# A helical minibinder against a pyridoxamine 5'-phosphate oxidase domain

The starting design is a 72-residue minibinder that lays its first helix across the β-strands of its target, a pyridoxamine 5'-phosphate oxidase N-terminal domain-containing protein from a Patescibacteria bacterium. Every structure and binding effect here is predicted by computer, and none is measured.

Target sequence: MNLSKQQQDTILRASSKALATYSDIHGLNVVPVSTINMVNHHVVLCNYFMNKTHENIVHDHHVALACWSDGCGIQMKGTAQYHESGDLFEHMREGVARIHPERTLRGIIVITVDHIFDISLPNGV

Starting binder: NQDEEFAASSEEKERYIAAAAMLFVFVMQYAKNGNKEYAERKLEEIIKDMPNPEMVKEIRELFESMMKQFQQ

The predicted pose of the binder on its target:
Amino acid sequence: MNLSKQQQDTILRASSKALATYSDIHGLNVVPVSTINMVNHHVVLCNYFMNKTHENIVHDHHVALACWSDGCGIQMKGTAQYHESGDLFEHMREGVARIHPERTLRGIIVITVDHIFDISLPNGV
Amino acid sequence: NQDEEFAASSEEKERYIAAAAMLFVFVMQYAKNGNKEYAERKLEEIIKDMPNPEMVKEIRELFESMMKQFQQ
């Protein structure tokens, strides 16, 4: 789906980001997300240290991503593809080498968003 | 053939996964500001409309595990 500029900004600037995945092998797994990008309305996450999350995605593509800052946030549901090669992966690897030279990019998670929900608190507290 | 009757529908699985992402965000708020009651209230709000009791049980267990990670 197409994300609004405001939705993209909320995703990119959130102070807390969490990716949830599931498979019958590992069950439910939730990890924090540090590096997040937008490419052609897809949400692109970097895998530096993930193991269970990567394995869950290979067995079951359904994912959810929550992004939150001080009472404001969004929840996304969608499907993920995992890549360890290709043009997008190499583009992301080059950016990571420049911004986070201490990290090795193991792979990328490309999320196609199917649903997005405003999860902000009504009073902004 | 009855041993597999508990397989979740695709929609139920998506709700389950989404609940986990939301739950992590609220536990992080607990870790940031110490408001355990807020996190517990949000857990109950997330699970009240979930029809699958086994998924509810897993969500509660995940919540307790995450809360232990952020306690002193």

Along helix 1, binder Ile17, Ala21, Phe24 and Val25 cover an alanine-rich surface that includes target Ala18, Ala20, Ala64 and Ala66. Target Tyr22, Leu28 and Trp68 border this patch. Salt bridges flank it, joining binder Lys13 to target Asp60 and binder Lys32 to target Asp70.

All replacements are in the binder. Each mutant is built on and compared with the baseline, the best design so far.

## The helix 1 face and helix 3

Mutant 1 has leucine in place of Phe24 and arginine in place of Met28. Per the model, binding moves downward relative to the baseline. In the starting design, binder Phe24 rests on target Ala18, Val30 and Pro32, while binder Met28 grazes target Ser16. The mutant has no reliable pose, so contacts cannot show which replacement is responsible, and the pair is dropped.

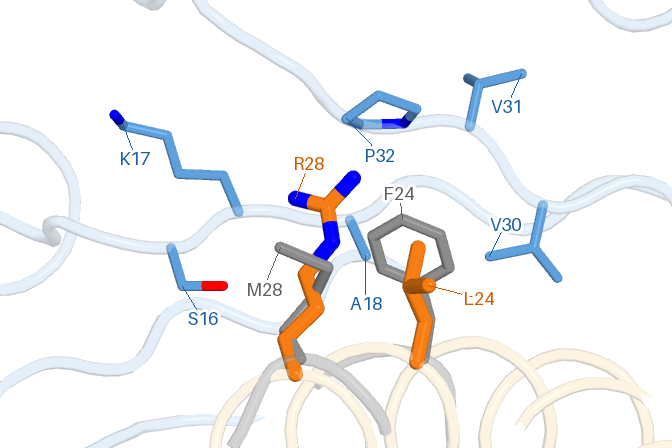
Leucine in place of Phe24 and arginine in place of Met28, with old side chains gray, new ones orange and target residues, including Ser16, Ala18, Val30 and Pro32, blue. These views use one predicted model apiece and draw its polar contacts as dashes; the discussion ignores those that don't recur across predictions.

Note on mutant 2, with lysine in place of Tyr16 and leucine in place of Phe26: predicted binding goes down. Binder Tyr16 lies against target Tyr22 and Leu28, and binder Phe26 against target Trp68. Losing aromatic packing at either border could be costly, but the mutant cannot be placed with confidence. The baseline stands.

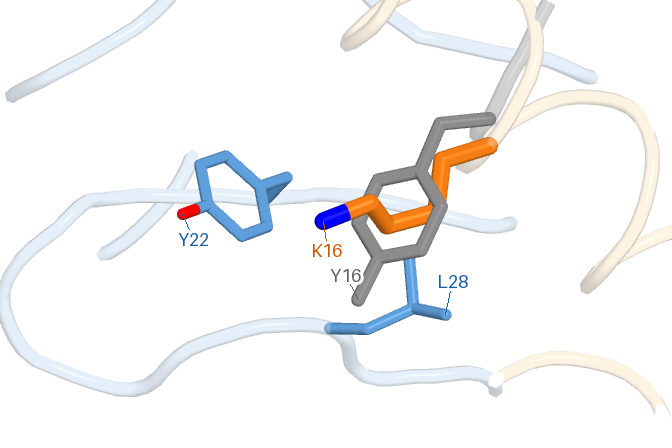
Lysine in place of Tyr16, beside target Tyr22 and Leu28.

After mutant 3 puts leucine in place of Met66, the predicted affinity for the target is higher. Neither side chain holds a steady target contact from this helix 3 position, so contacts do not explain the gain. Leucine may help the binder's own helices pack. This mutant becomes the baseline.

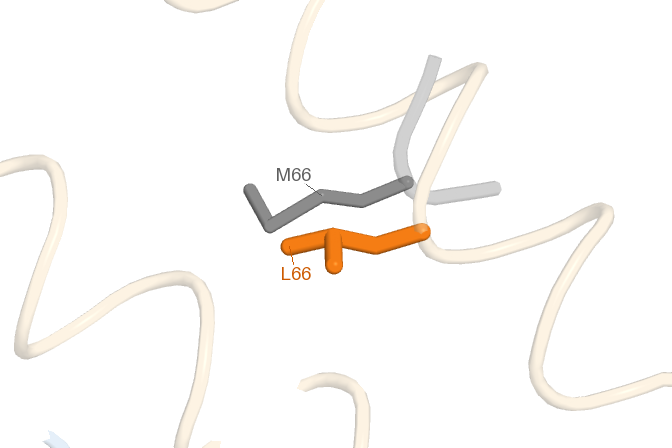
Leucine in place of Met66, with no target residue near enough to draw.

Engineered into the baseline as mutant 4, glutamate in place of Lys13 is predicted to loosen binding greatly. The lysine leans on target Tyr22 and forms a salt bridge with target Asp60. The mutant's pose is uncertain, but an acid here would probably turn that attraction into repulsion. Lysine stays.

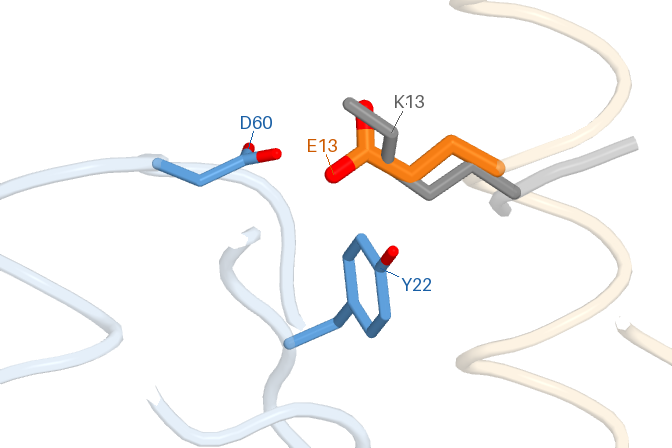
Glutamate in place of Lys13, with target Tyr22 and Asp60.

Mutant 5 carries leucine in place of Phe24 on its own, and modelled binding moves upward. Leucine touches the same target residues as the ring does, Ala18, Val30, Val31 and Pro32, and binder Leu62 gains contact with target Val30. The smaller side chain may let the helices settle more snugly. This also points to arginine as the liability in mutant 1, although the baseline has changed since. Binder Leu24 is carried forward.

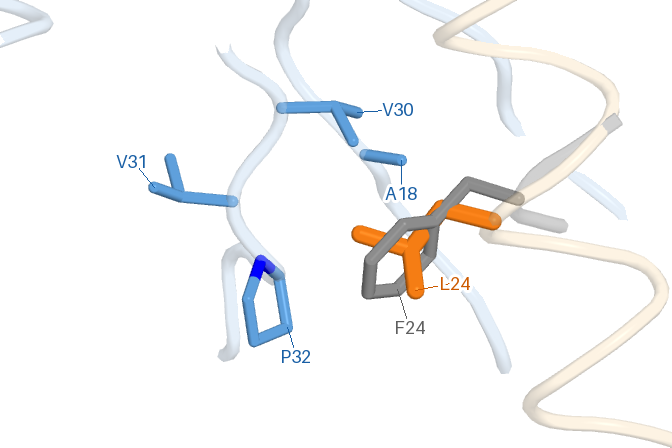
Leucine in place of Phe24, with target Ala18, Val30, Val31 and Pro32.

Note on mutant 6, with tryptophan in place of Glu14 and methionine in place of Val25: computed binding stays about level. The glutamate touches target His62, while tryptophan also reaches target Lys77, Gly78, Thr79, Asp114 and His115 and hydrogen-bonds to the backbone of target Val63. Methionine keeps target Ala66 and Trp68 and adds Ile119, but gives up valine's hold on target Ser16, Lys17 and Ala18. A gain and a loss may cancel, or both replacements may be neutral. Neither is kept.

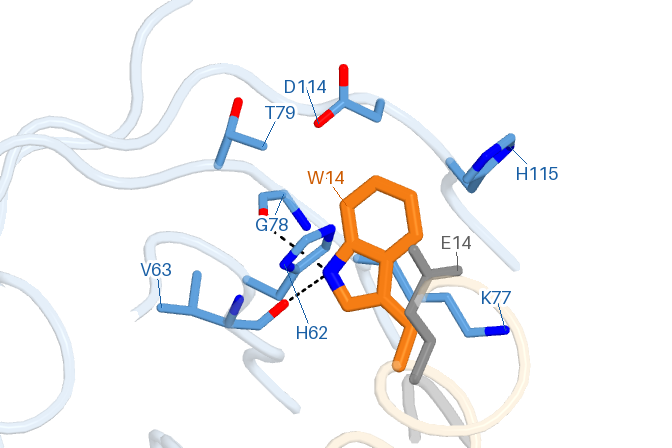
Tryptophan in place of Glu14, among target His62, Val63, Lys77, Thr79 and His115.

After mutant 7 puts tyrosine in place of Glu14 and isoleucine in place of Ala21, the expected affinity is much lower. In the baseline, binder Glu14 meets target His62 and binder Ala21 sits on target Ala64. No dependable pose emerges for the mutant. Since position 14 accommodates a large ring in mutant 6, crowding by isoleucine is the likelier cause. The baseline is unchanged.

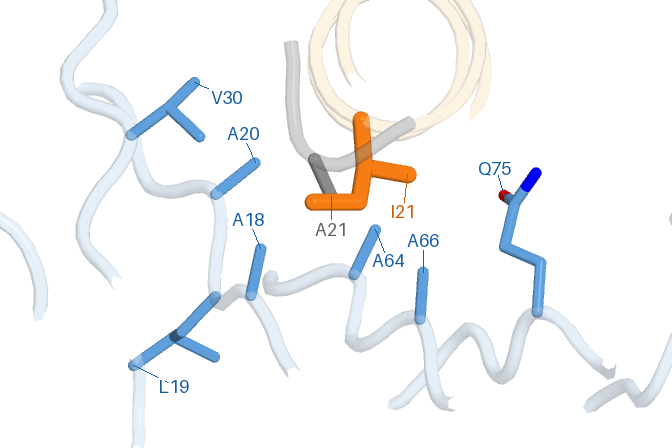
Isoleucine in place of Ala21, with target Ala18, Ala20, Ala64, Ala66 and Gln75.

## The rim of the interface

Built into the baseline as mutant 8, tryptophan in place of Phe6 roughly preserves predicted binding. The phenylalanine, early in helix 1, touches target Tyr22, whereas tryptophan finds no lasting partner. That peripheral contact seems to matter little, and the replacement is not adopted.

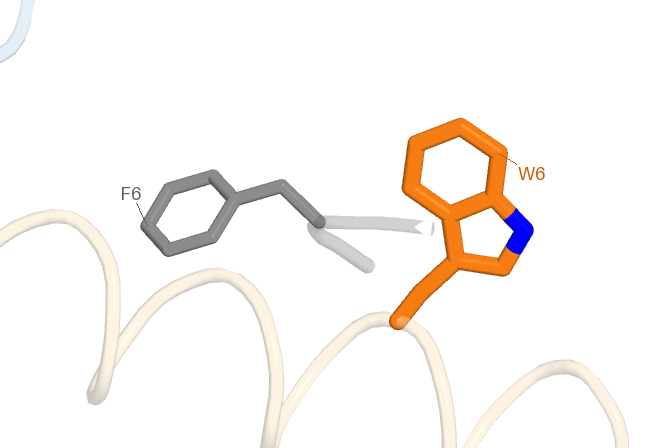
Tryptophan in place of Phe6, with the old binder laid onto the new pose and no target residue close enough to draw.

Mutant 9 has aspartate in place of Ser10 and phenylalanine in place of Tyr38. Per the model, binding moves upward. The serine brushes target His62, and aspartate has no steady contact. On helix 2, the tyrosine only skims target Trp68, Leu121 and Val125, while phenylalanine settles against target Trp68 and Leu121. Shedding the hydroxyl plausibly suits this nonpolar edge, but the two effects cannot be separated. Both replacements enter the baseline.

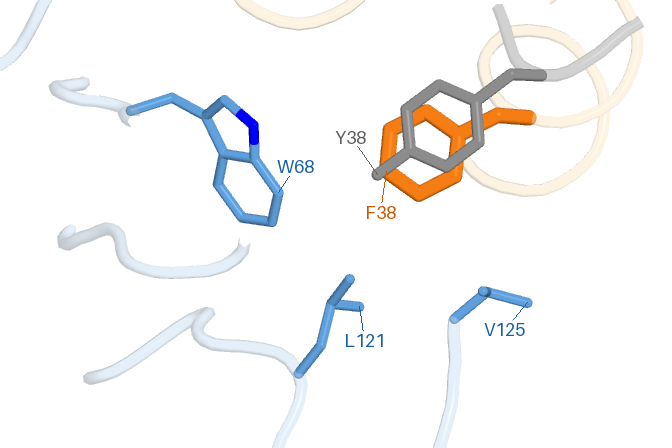
Phenylalanine in place of Tyr38, near target Trp68, Leu121 and Val125.

## The central strands and neighbouring side chains

Note on mutant 10, with threonine in place of Ala21 and isoleucine in place of Leu24: predicted binding drops sharply. Threonine keeps target Ala64, trades target Leu65 for Ala20 and hydrogen-bonds to target Gln75. Isoleucine loses target Val31 and Pro32 and picks up Trp68. The whole binder shifts, and its Val25 leaves target Ser16 and Lys17. Both new residues are β-branched, which may suit neither the helix nor its close approach to the strands. Both are discarded.

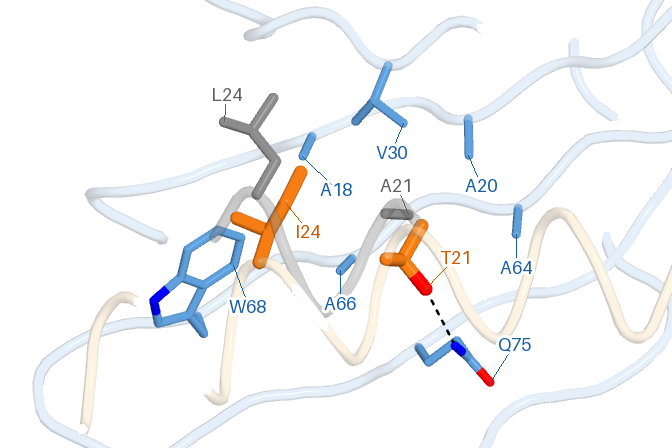
Threonine in place of Ala21 and isoleucine in place of Leu24, with target Ala18, Ala20, Val30, Ala64, Trp68 and Gln75.

After mutant 11 puts alanine in place of Leu24 and methionine in place of Leu62, the computed affinity is lower. Alanine scarcely reaches target Ala18 and Val30 and misses Val31 and Pro32. Methionine, on helix 3, retains target Val30 and adds Leu28. Elsewhere, binder Gln29 gains a hydrogen bond to target Trp68, and binder Lys32 loses one to the backbone of target Ser15. An underfilled site at position 24 is a plausible cause, though it is not isolated. Both leucines stay.

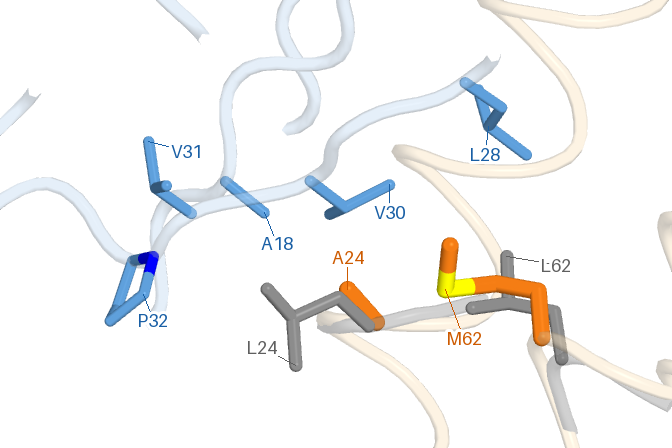
Alanine in place of Leu24 and methionine in place of Leu62, with target Ala18, Leu28, Val30, Val31 and Pro32.

Engineered into the baseline as mutant 12, glutamine in place of Tyr16 and leucine in place of Ala20 greatly loosen modelled binding. Glutamine gives up the ring's packing against target Tyr22 and only grazes Leu28. The new leucine keeps alanine's contact with target Leu28 and extends to Val30. Lost ring packing or excess bulk at binder position 20 could be responsible, and the pair is set aside.

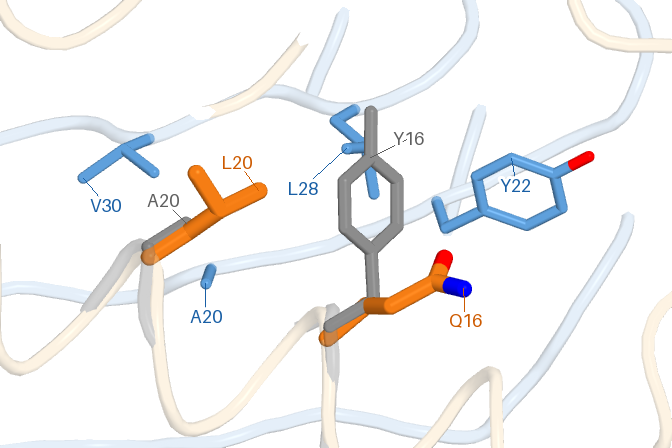
Leucine in place of Ala20 and glutamine in place of Tyr16, with target Ala20, Tyr22, Leu28 and Val30.

Mutant 13 has glutamate in place of Ala20 and tyrosine in place of Phe38, and binding in the model moves steeply downward. The baseline alanine rests on target Leu28, and the phenylalanine on target Trp68 and Leu121. The mutant has no trustworthy pose. Burying a charge against nonpolar surface is probably costly, and the restored hydroxyl may contribute. The baseline holds.

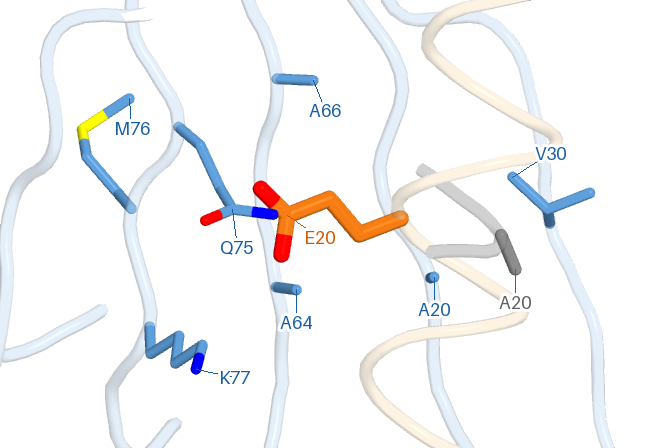
Glutamate in place of Ala20, with the mutant laid onto the earlier pose near target Ala20, Val30, Ala64, Gln75 and Lys77.

Note on mutant 14, with valine in place of Ala21: predicted binding falls a long way. Alanine touches target Ala64 and Leu65, and valine adds target Ala18, Ala20, Ala66 and Gln75. Some contacts appear elsewhere too, but binder Ala18, Leu24 and Val25 lose target Gln75, Val31 and Ser16, respectively. Valine seems to act as a wedge under the helix, which also fits the isoleucine and threonine mutants here. Touching more residues need not mean a better fit, and alanine stays.

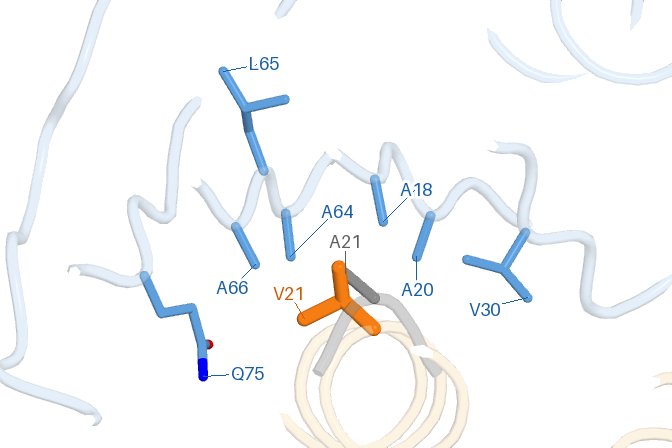
Valine in place of Ala21, among target Ala18, Ala20, Ala64, Leu65, Ala66 and Gln75.

After mutant 15 puts alanine in place of Tyr16 and arginine in place of Met22, the predicted affinity is higher. Alanine loses target Tyr22 but still meets Leu28. Arginine keeps methionine's packing against target Gln75 and Ile119 and adds a hydrogen bond to that glutamine. Binder Glu14 gains a salt bridge to target Lys77, and binder Ile17 and Ala20 reach target Thr21 and Val30, respectively, while binder Ala18 leaves target Gln75 and Lys77. Arginine's long stem and polar tip appear to suit this mixed surface, though either replacement could drive the gain. Both are carried forward.

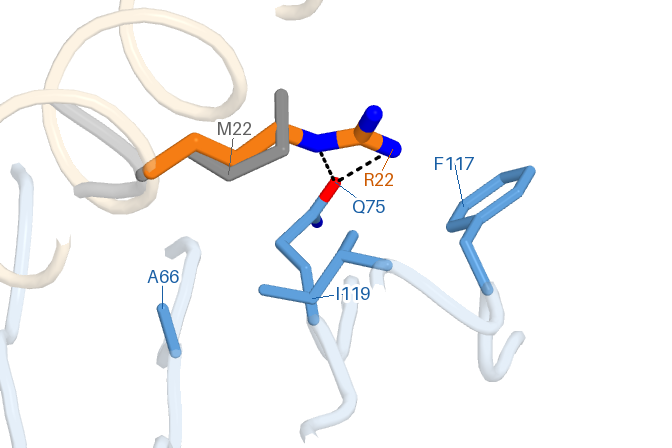
Arginine in place of Met22, with target Ala66, Gln75, Phe117 and Ile119.

Introduced into the baseline as mutant 16, leucine in place of Val25 is expected to loosen binding severely. Both side chains touch target Ser16, Lys17, Ala18, Ala66 and Trp68. The differences lie elsewhere, as binder Ala20 loses target Leu28 and Val30, and binder Phe26 loses target Ile119. Leucine's shape may prop the helix away, where the flexible methionine of mutant 6 could adapt. Valine is retained.

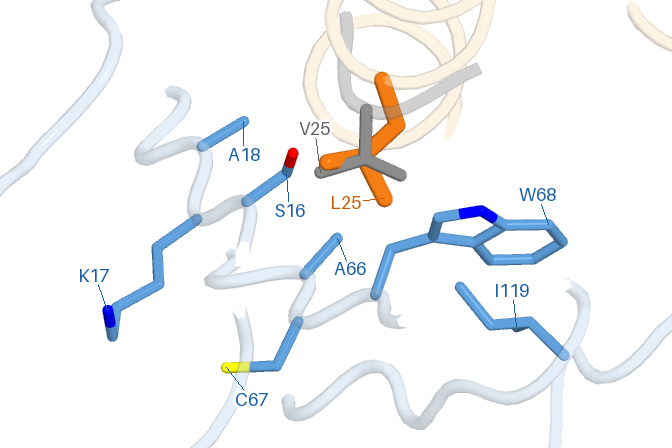
Leucine in place of Val25, with target Ser16, Lys17, Ala18, Ala66 and Trp68.

Mutant 17 has valine in place of Ile17. Per the model, binding moves far downward. Isoleucine spans target Ala20, Thr21, Tyr22, Leu28, His62, Val63 and Ala64. Valine, one carbon shorter, misses target Leu28 and His62. Binder Glu14 also loses its salt bridge, and binder Ala20 loses target Val30, suggesting that isoleucine's reach helps seat its neighbours. Isoleucine stays.

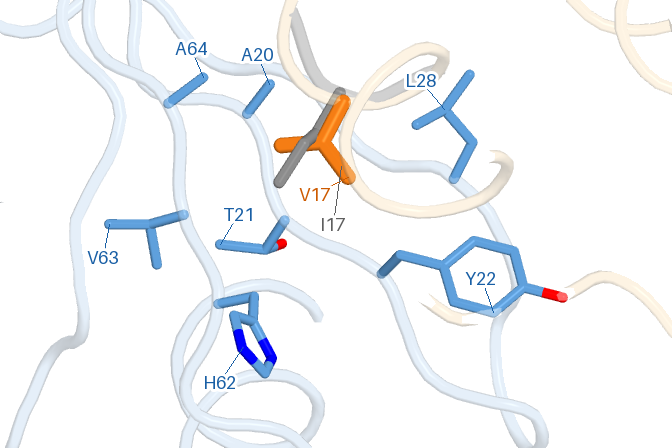
Valine in place of Ile17, with target Ala20, Tyr22, Leu28, His62 and Ala64.

## The interface as a whole

The best design is mutant 15, with a confidently modelled interface and far better predicted binding than the start. It carries aspartate in place of Ser10, alanine in place of Tyr16, arginine in place of Met22, leucine in place of both Phe24 and Met66, and phenylalanine in place of Tyr38.

Final binder: NQDEEFAASDEEKERAIAAAARLLVFVMQYAKNGNKEFAERKLEEIIKDMPNPEMVKEIRELFESLMKQFQQ

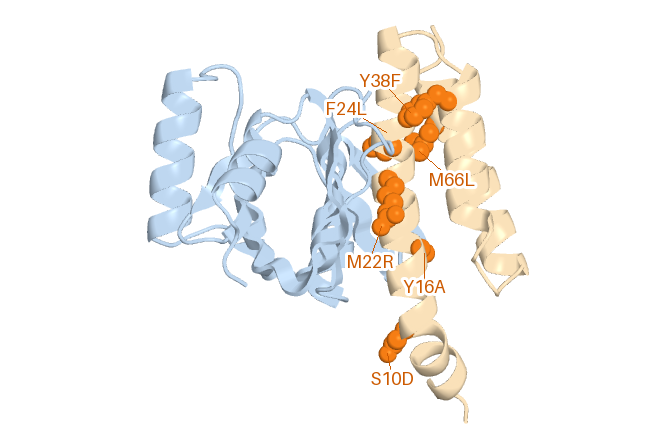
The final complex, with the target pale blue, the binder pale orange and side chains that differ from the start as orange spheres.

The predictions favor a helix lying close to the target's alanine-rich strands, carried by precisely sized nonpolar side chains: binder Ile17, Ala21, Leu24 and Val25, with a small Ala20 alongside. On helix 3 they favor Leu66, which in the final model joins binder Leu62 against target Val30. Around this core, they prefer lysine to glutamate at binder position 13, although its salt bridge is absent from the final model. Binder Arg22 with Ala16, and Phe38 with Asp10, are favored as pairs. Binder Phe26, Gln29 and Phe38 gather around target Trp68, while binder Glu14 and Lys32 pair with target Lys77 and Asp70.

The predictions disfavor an acid at binder position 13, shortening Ile17, enlarging Ala21 to a branched residue, and leucine at 25. Paired replacements also caution, less firmly, against bulk or charge at 20, alanine or isoleucine at 24, and arginine at 28. On this surface, they reward side chains that let the whole helix sit well over those that merely touch more of the target.